# Mutating a nanobody against 7,8-dihydroneopterin aldolase

The nanobody covered a largely helical surface of 7,8-dihydroneopterin aldolase, bordered by loops and a strand, where acidic and nonpolar side chains lie side by side. This target, from an unclassified gammaproteobacterium, belongs to an enzyme family involved in folate synthesis. All structures and binding outcomes described here were computed, not measured.

Target sequence: MDKVFIKSLEVETIIGIWESEKKTKQKIILDIEISVDAKSASLKDTIDATINYQKVAERIIDFTSNSSFQLVETLAEAICEIILDEFLSKWVKVTVTKIKAVKDVSFVGVTIERTQEK

Starting nanobody: EVQLVESGGGLVRAGGSLRLSCAASLRIERGRFYIFGWFRQDPGKEREFVAAIAWRGGSTSYPDSVKGRFTISKDNARNAVYLQMNNLKPEDTAVYYCAVFEINLRTAEYDIYWGQGTQVTVSS

The two are predicted to dock like this:
Amino acid sequence: MDKVFIKSLEVETIIGIWESEKKTKQKIILDIEISVDAKSASLKDTIDATINYQKVAERIIDFTSNSSFQLVETLAEAICEIILDEFLSKWVKVTVTKIKAVKDVSFVGVTIERTQEK
Amino acid sequence: EVQLVESGGGLVRAGGSLRLSCAASLRIERGRFYIFGWFRQDPGKEREFVAAIAWRGGSTSYPDSVKGRFTISKDNARNAVYLQMNNLKPEDTAVYYCAVFEINLRTAEYDIYWGQGTQVTVSS
Repeated sequence: MDKVFIKSLEVETIIGIWESEKKTKQKIILDIEISVDAKSASLKDTIDATINYQKVAERIIDFTSNSSFQLVETLAEAICEIILDEFLSKWVKVTVTKIKAVKDVSFVGVTIERTQEK
Repeated sequence: EVQLVESGGGLVRAGGSLRLSCAASLRIERGRFYIFGWFRQDPGKEREFVAAIAWRGGSTSYPDSVKGRFTISKDNARNAVYLQMNNLKPEDTAVYYCAVFEINLRTAEYDIYWGQGTQVTVSS
């Protein structure tokens, strides 16, 4: 499977609180893998038919920075849906990592993998 | 317009089980991301997150206080979500609310719709 990668997107977002309590943005890291169809891209004349990485990154940064998800899992799910639906990828894998989740410097995160097969 | 109707609450002894149901009158729209969740609240306290499920992709999440004891599930055909609560403790006594979070995938703005709640009482 041919894939493209967007790695180490740093985004500040509100995460962990869905109610109207005080909210502070947290820094997270997004790693995104997206399937491409190299045959179809060559038939469509442009690399943008294969997914323009800059447009994907800009779209996901904008969505994520303006979002207020309670859970990294549901944020990752939403990002997958955007990529599958708006960029017409057949497969996507998104990893969301919290950079400073606890006093210790350990990272915690989630990886979600989704397909368009139906 | 979204209407949520919870059922299945009641009185149960510690260690017992209950299954909550939430039926939603909801039309799934393109460009929207939906999360169904369960929250609970004691009088005078803030609502506490209990469980969530992403409607399309099915990812679930739980706080440590219920992980391993509670399971959220969904039935997309019936527009329903369920909360299976096992090994109930007196601390689980609360009004349980079903909620739907509707997120606009273009703007990231969201709306929350709440049910009226169902009482769960766990006696020692």

Residues are numbered sequentially along each chain, not by an antibody scheme. Each trial mutated the best design so far, called the reference, beginning with the starting nanobody.

## Trial 1: F33→M

Binder F33, in CDR1, lay against target F69, T74, E77, A78 and E81. Incorporating F33→M was predicted to reduce affinity. The variant could not be placed reliably on the target and was dropped. In this setting, a flexible methionine may have braced the interface less well than the ring.

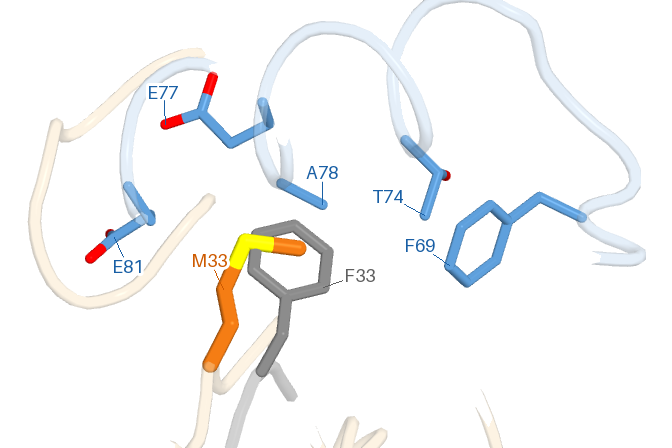
F33→M beside target F69, T74, E77, A78 and E81, with the old side chain gray, the new one orange and target residues blue. These views use one predicted model apiece and draw its polar contacts as dashes; only those that persist from model to model count as bonds in the text.

## Trial 2: F33→Y

F33→Y added a hydroxyl to the same ring, which spanned the target from F69 to E81. With the binder carrying tyrosine, its predicted affinity fell steeply. No dependable binding mode emerged, perhaps because the hydroxyl lacked room or a partner. F33 stayed.

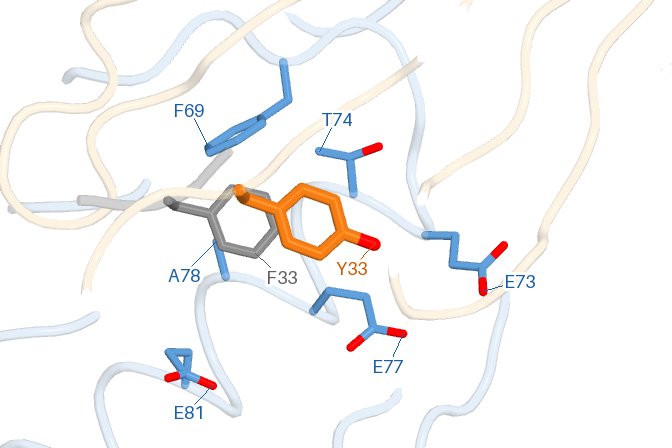
F33→Y with target F69, E73, T74, E77, A78 and E81.

## Trial 3: A54→Y/G57→F/S59→R

Three small CDR2 residues were enlarged. Binder A54 had touched target E77, G57 had made a backbone hydrogen bond to target R114, and S59 had hydrogen-bonded to both. The binder was altered by A54→Y/G57→F/S59→R, and its modelled grip tightened.

Y54 lay against target T74 and E77 and hydrogen-bonded to T74. F57 covered target E81, L84, R114 and E117. Binder R59 touched target I112 and formed a salt bridge with E77, though near the like-charged R114. Binder R56 gained a hydrogen bond to target Q116, while binder F33 lost target F69 and binder I35 lost F69 and T74. The larger side chains probably filled unused space, but none could be credited alone. All three entered the reference.

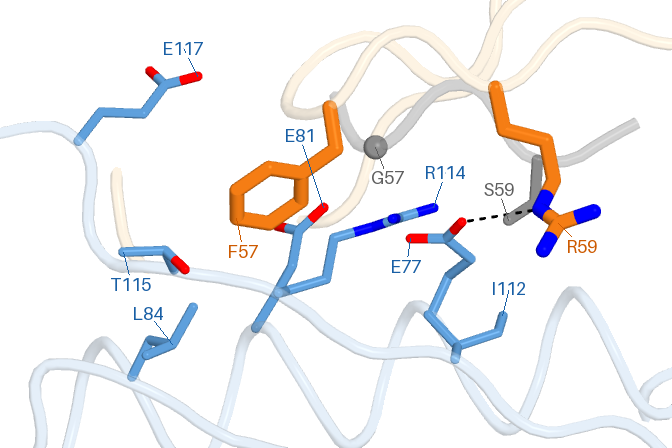
S59→R and G57→F with target E77, E81, L84, I112, R114, T115 and E117.

## Trial 4: F57→Y/R59→S/A108→G

Binder F57 rested on the patch around target L84, binder R59 paired with target E77, and A108 in CDR3 touched target F63, N66 and S67. The F57→Y/R59→S/A108→G variant was predicted to bind far worse. Its position on the target was uncertain, and it was discarded. The added hydroxyl, lost charge or lost methyl group could each have contributed.

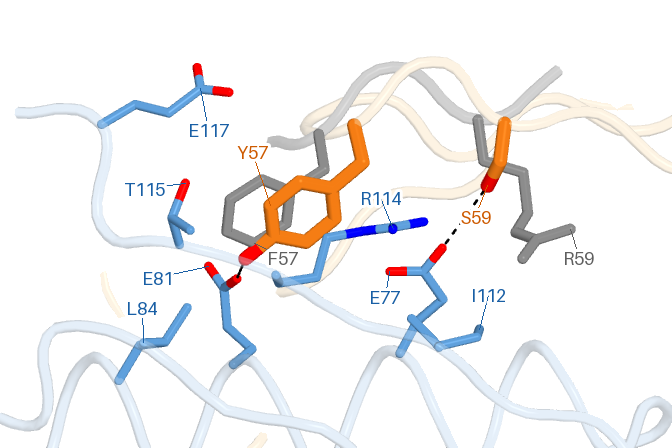
F57→Y and R59→S with target E77, E81, L84, I112, R114, T115 and E117.

## Trial 5: Y54→N

Binder Y54 hydrogen-bonded to target T74 and leaned on both T74 and E77. Incorporating Y54→N lowered the computed affinity. Asparagine touched and hydrogen-bonded to E77 but did not reach T74. Binder F57 also lost target E117, while binder L105 gained E81. A substitute hydrogen bond apparently could not replace the ring's reach, so Y54 was retained.

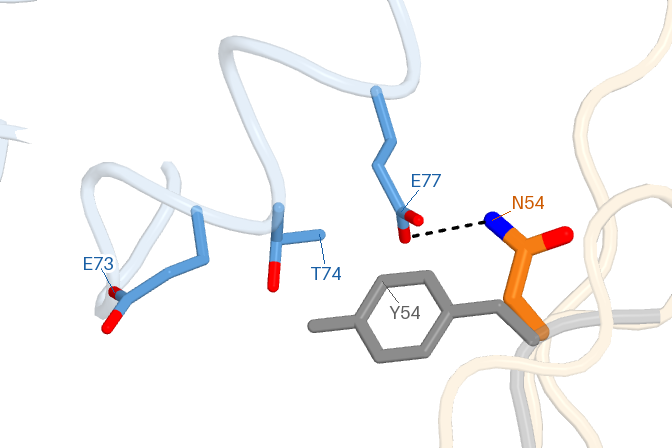
Y54→N with target E73, T74 and E77.

## Trial 6: F33→M

With CDR2 remodelled, binder F33 touched target T74, E77, A78 and E81, but no longer F69. Once the binder carried F33→M, its predicted affinity rose.

M33 kept E77, A78 and E81 and gave up T74, while binder F57 lost target E81 and E117. These contacts alone did not explain the gain. Possibly methionine fitted better now that Y54 also occupied the surface at T74 and E77. The mutation that had hurt in trial 1 thus helped among different neighbours, and M33 joined the reference.

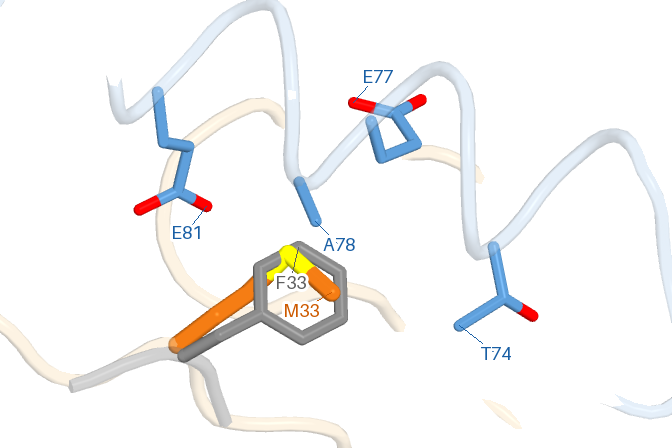
F33→M with target T74, E77, A78 and E81.

## Trial 7: M33→F/R59→S/I112→L

Binder M33 lay over target E77, A78 and E81, and binder R59 formed a salt bridge with E77. The binder's I112, in CDR3, had no lasting contact. After M33→F/R59→S/I112→L, the modelled grip was much looser.

F33 regained target T74, S59 hydrogen-bonded to E77, and L112 made no lasting contact either. Binder R56 lost its salt bridge to target E81 and its contact with E117, and binder L105 lost target A78. Undoing trial 6 probably contributed, though the effects could not be separated. The reference stood.

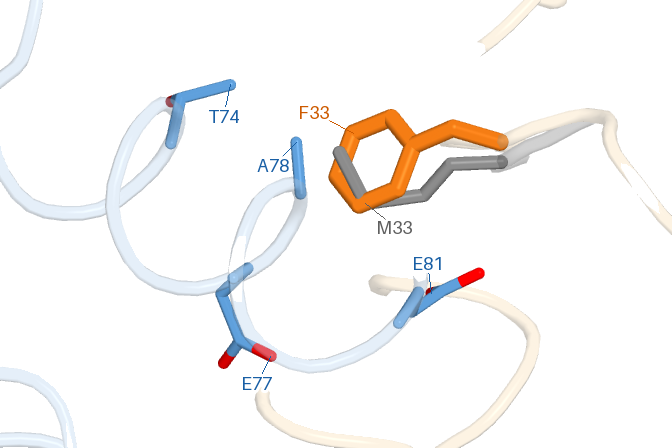
M33→F with target T74, E77, A78 and E81.

## Trial 8: I103→P

Binder I103, in CDR3, made a hydrophobic contact with target F69. The I103→P variant was expected to bind far worse. It yielded no trustworthy complex and was set aside. Proline restricts the backbone and lacks an amide hydrogen, so it may have distorted the loop as well as weakened that contact.

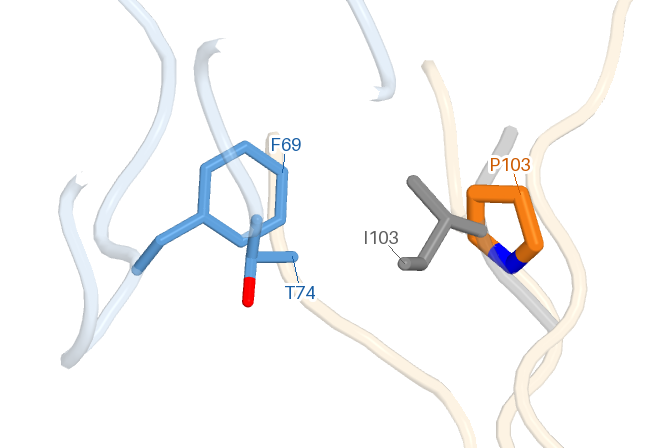
I103→P, laid onto the earlier design's pose, with target F69 and T74.

## Trial 9: N104→D

Binder N104, in CDR3, only grazed target F63. Incorporating N104→D left the predicted affinity about the same. Aspartate also just brushed F63, suggesting that the new charge sat too far out to matter. The reference kept N104.

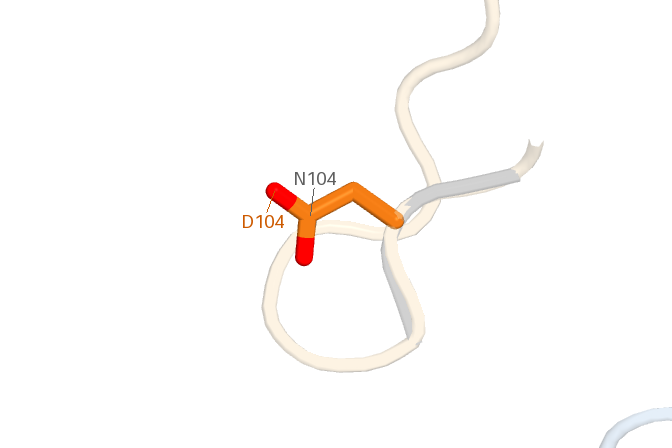
N104→D, with no target residue close enough to be drawn.

## Trial 10: F57→R/L105→I/A108→S

Binder F57 rested on target L84 and R114, and binder A108 on target F63, N66 and S67. Binder L105, in CDR3, nestled against target F63, A78 and I82 and made a backbone hydrogen bond to the target's R59. With F57→R/L105→I/A108→S, the computed affinity fell sharply.

The modelling did not settle on a binding mode, and the mutations were rejected. A positive charge near target R114, branching closer to the backbone at 105 and added polarity at 108 were all plausible causes.

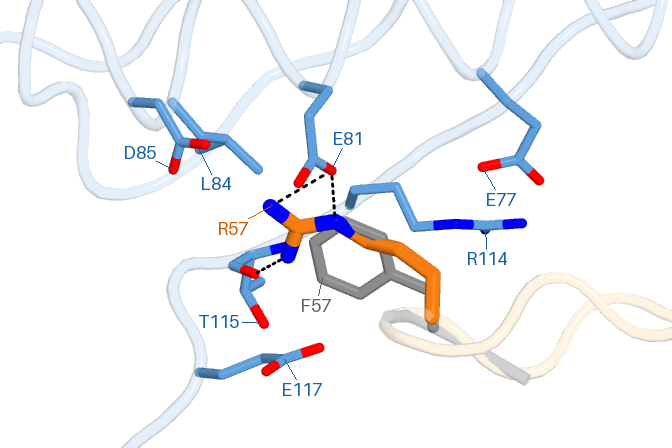
F57→R with target E77, E81, L84, D85, R114, T115 and E117.

## Trial 11: L105→Y

Binder L105 occupied the nonpolar patch formed by target F63, A78 and I82. The binder was altered by L105→Y, and its predicted hold weakened greatly.

Tyrosine kept I82 and the backbone bond to target R59, and it touched and hydrogen-bonded to target E81, but lost F63 and A78. The neighbouring binder R106 lost its salt bridge to target E86. The ring was probably too large or polar to sit as leucine had, and L105 remained.

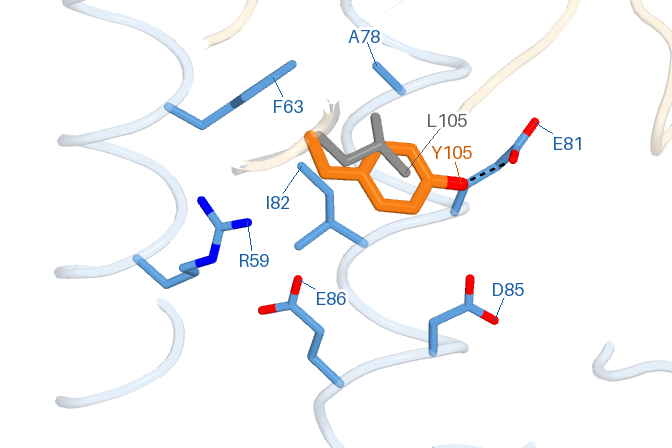
L105→Y with target R59, F63, A78, E81, I82, D85 and E86.

## Trial 12: R32→D/F57→Y/A108→I

Binder R32, in CDR1, just reached target E81. Binder F57 covered target L84 and R114, and binder A108 met target F63, N66 and S67. The R32→D/F57→Y/A108→I variant was modelled as binding much worse.

No reliable arrangement was found, and the reference was unchanged. Aspartate may have been repelled by E81, or isoleucine may have crowded alanine's site. F57→Y had also featured in trial 4, but was not isolated in either trial.

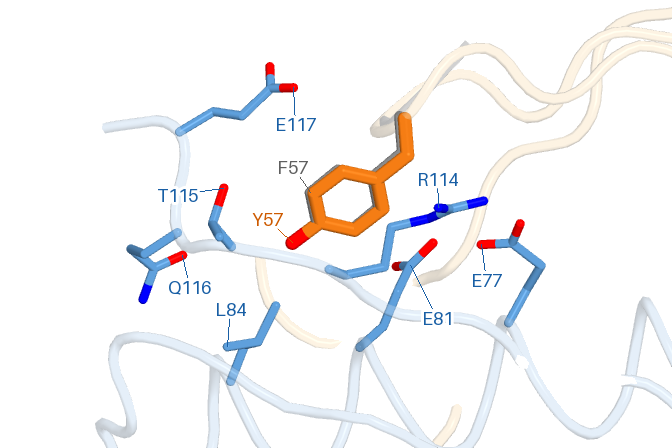
F57→Y with target E77, E81, L84, R114, T115, Q116 and E117.

## Trial 13: Y110→Q

Binder Y110, in CDR3, had no persistent contact with the target. Incorporating Y110→Q was predicted to boost affinity.

Glutamine hydrogen-bonded to the backbone of target S68 and lay against F69, while binder R106 lost its contact with target R59. The slim, flexible side chain probably reached a loop that tyrosine had not engaged. Q110 was carried forward.

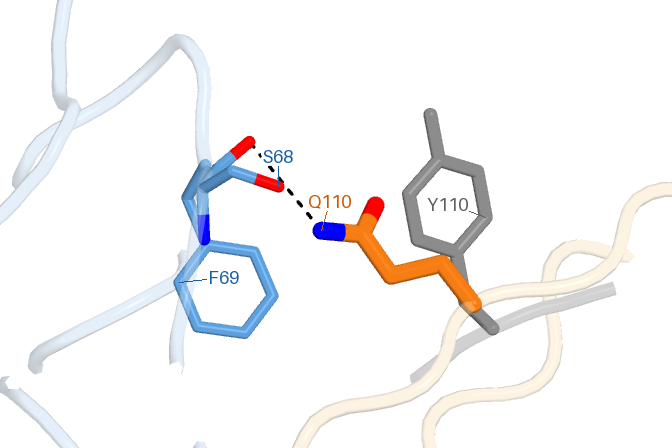
Y110→Q with target S68 and F69.

## Trial 14: R59→S

In this reference, binder R59 rested on target E73, still close to the positive R114. When the binder carried R59→S alone, its expected affinity fell.

Serine hydrogen-bonded to target E77, and binder R106 again touched the target's R59. Arginine's length and charge near the acidic E73 and E77 apparently outweighed any repulsion from R114, so it was kept.

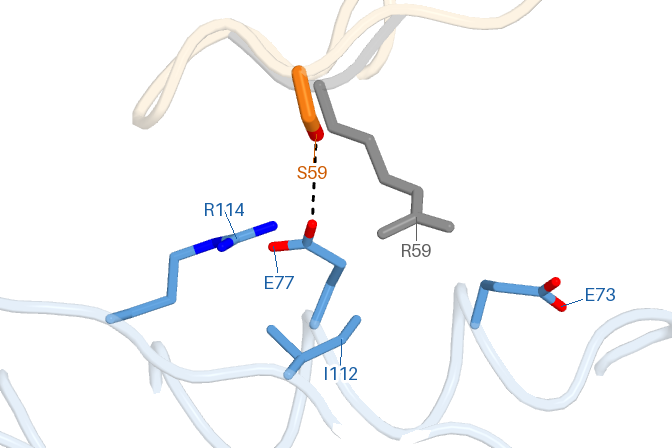
R59→S with target E73, E77, I112 and R114.

## Trial 15: F57→L

Binder F57 lay on target L84 and R114. The binder was altered by F57→L, and its computed grip loosened markedly.

Leucine kept both partners and added target C80 and E81. Binder R56 lost its salt bridge to E81, although it now leaned on target D85, with which binder R30 also formed a salt bridge. More contacts did not mean a better design. The flat ring may have suited R114 better, or helped to position R56. F57 stayed.

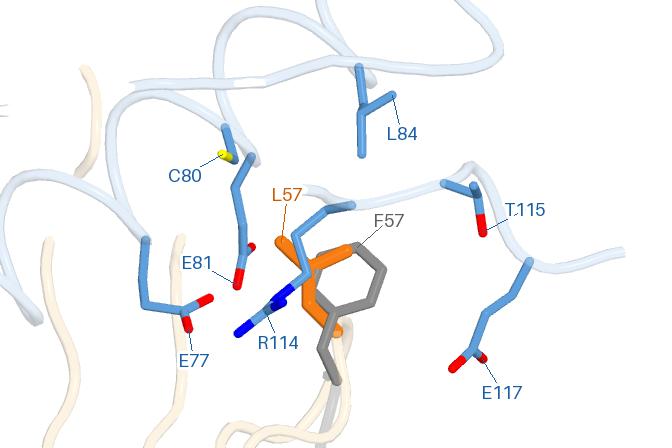
F57→L with target E77, C80, E81, L84, R114, T115 and E117.

## Trial 16: L105→Q

Binder L105 contacted target F63, A78 and I82. The L105→Q variant was predicted to bind worse. Glutamine preserved I82 and the backbone bond to target R59 but, like tyrosine, lost F63 and A78. An amide probably suited this nonpolar patch poorly, and leucine was retained.

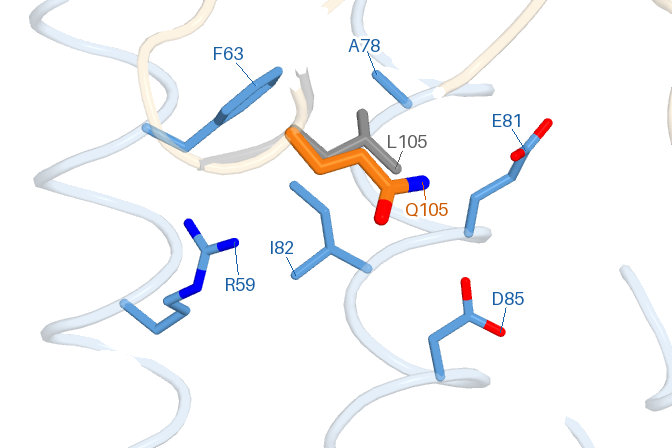
L105→Q with target R59, F63, A78, E81, I82 and D85.

## Trial 17: R56→S/R59→K/Q110→H

Binder R56, in CDR2, formed salt bridges with target E81, D85 and E117 and a hydrogen bond with Q116. Binder R59 touched target E73, and binder Q110 engaged the S68 backbone and F69. Incorporating R56→S/R59→K/Q110→H greatly reduced the predicted affinity.

S56 kept only a hydrogen bond to target E81. K59 formed a salt bridge with E77, and H110 still engaged S68 and F69. Binder Y54 lost its hydrogen bond to target T74, while binder R30 paired with D85. Losing the R56 network was a likely cause, though not an isolated one. None of the mutations was adopted.

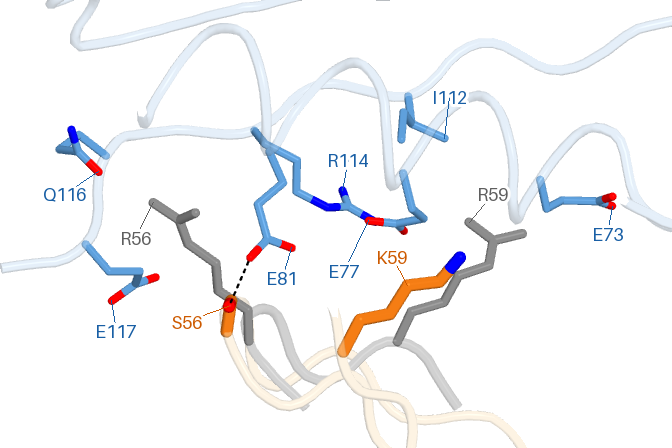
R56→S and R59→K with target E73, E77, E81, I112, R114, Q116 and E117.

## Trial 18: R56→L

Binder R56 tied together target E81, D85, Q116 and E117. With the binder carrying R56→L, its modelled affinity dropped steeply.

Leucine merely touched E81. Binder R30 again formed a salt bridge with target D85, evidently without compensating. This single mutation supported the inference that the acidic cluster called for a long, positive side chain. R56 was kept.

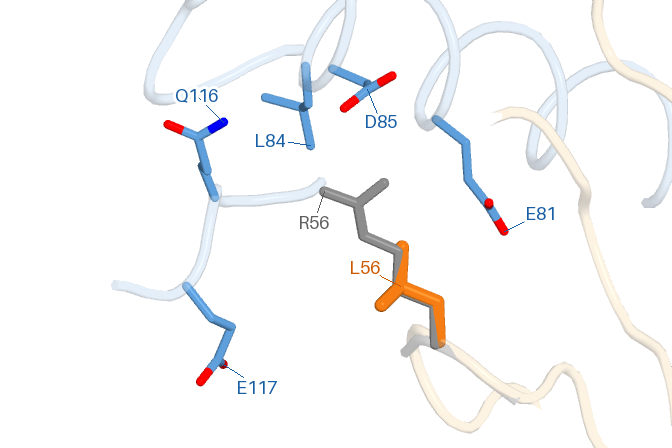
R56→L with target E81, L84, D85, Q116 and E117.

## The resulting design

The best design was the reference from trial 13, carrying F33→M/A54→Y/G57→F/S59→R/Y110→Q. It was predicted to bind far better than the starting nanobody, and its interface was modelled with confidence.

Final nanobody: EVQLVESGGGLVRAGGSLRLSCAASLRIERGRMYIFGWFRQDPGKEREFVAAIYWRFGRTSYPDSVKGRFTISKDNARNAVYLQMNNLKPEDTAVYYCAVFEINLRTAEQDIYWGQGTQVTVSS

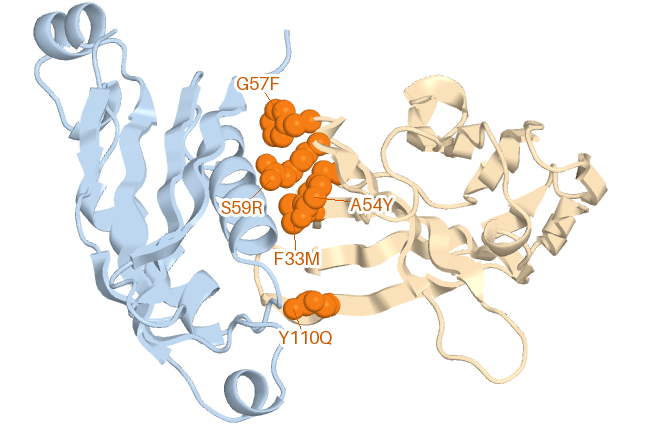
The final complex, with the target pale blue, the binder pale orange and side chains differing from the start shown as orange spheres.

## What the target asked of a binder

In CDR2, the predictions favored arginine at binder position 56, facing target E81, D85 and E117, and phenylalanine at 57, over target L84 and R114. They preferred tyrosine to asparagine at 54, against target T74 and E77, and arginine to serine at 59, near target E73. Methionine was favored at CDR1 position 33, but only after CDR2 had been enlarged.

In CDR3, they favored leucine at 105 for the patch of target F63, A78 and I82, isoleucine at 103 against target F69, and glutamine at 110 for the S68 backbone. Alanine at 108 was the cautious choice, having been changed only in combinations, while 104 tolerated aspartate.

The predictions argued against removing the charge at 56, leucine at 57, polar or bulky replacements at 105, proline at 103 and, at least in the starting design, tyrosine at 33. Overall, they favored positive charge on the acidic cluster and closely fitting nonpolar side chains beside it, each judged among its current neighbours.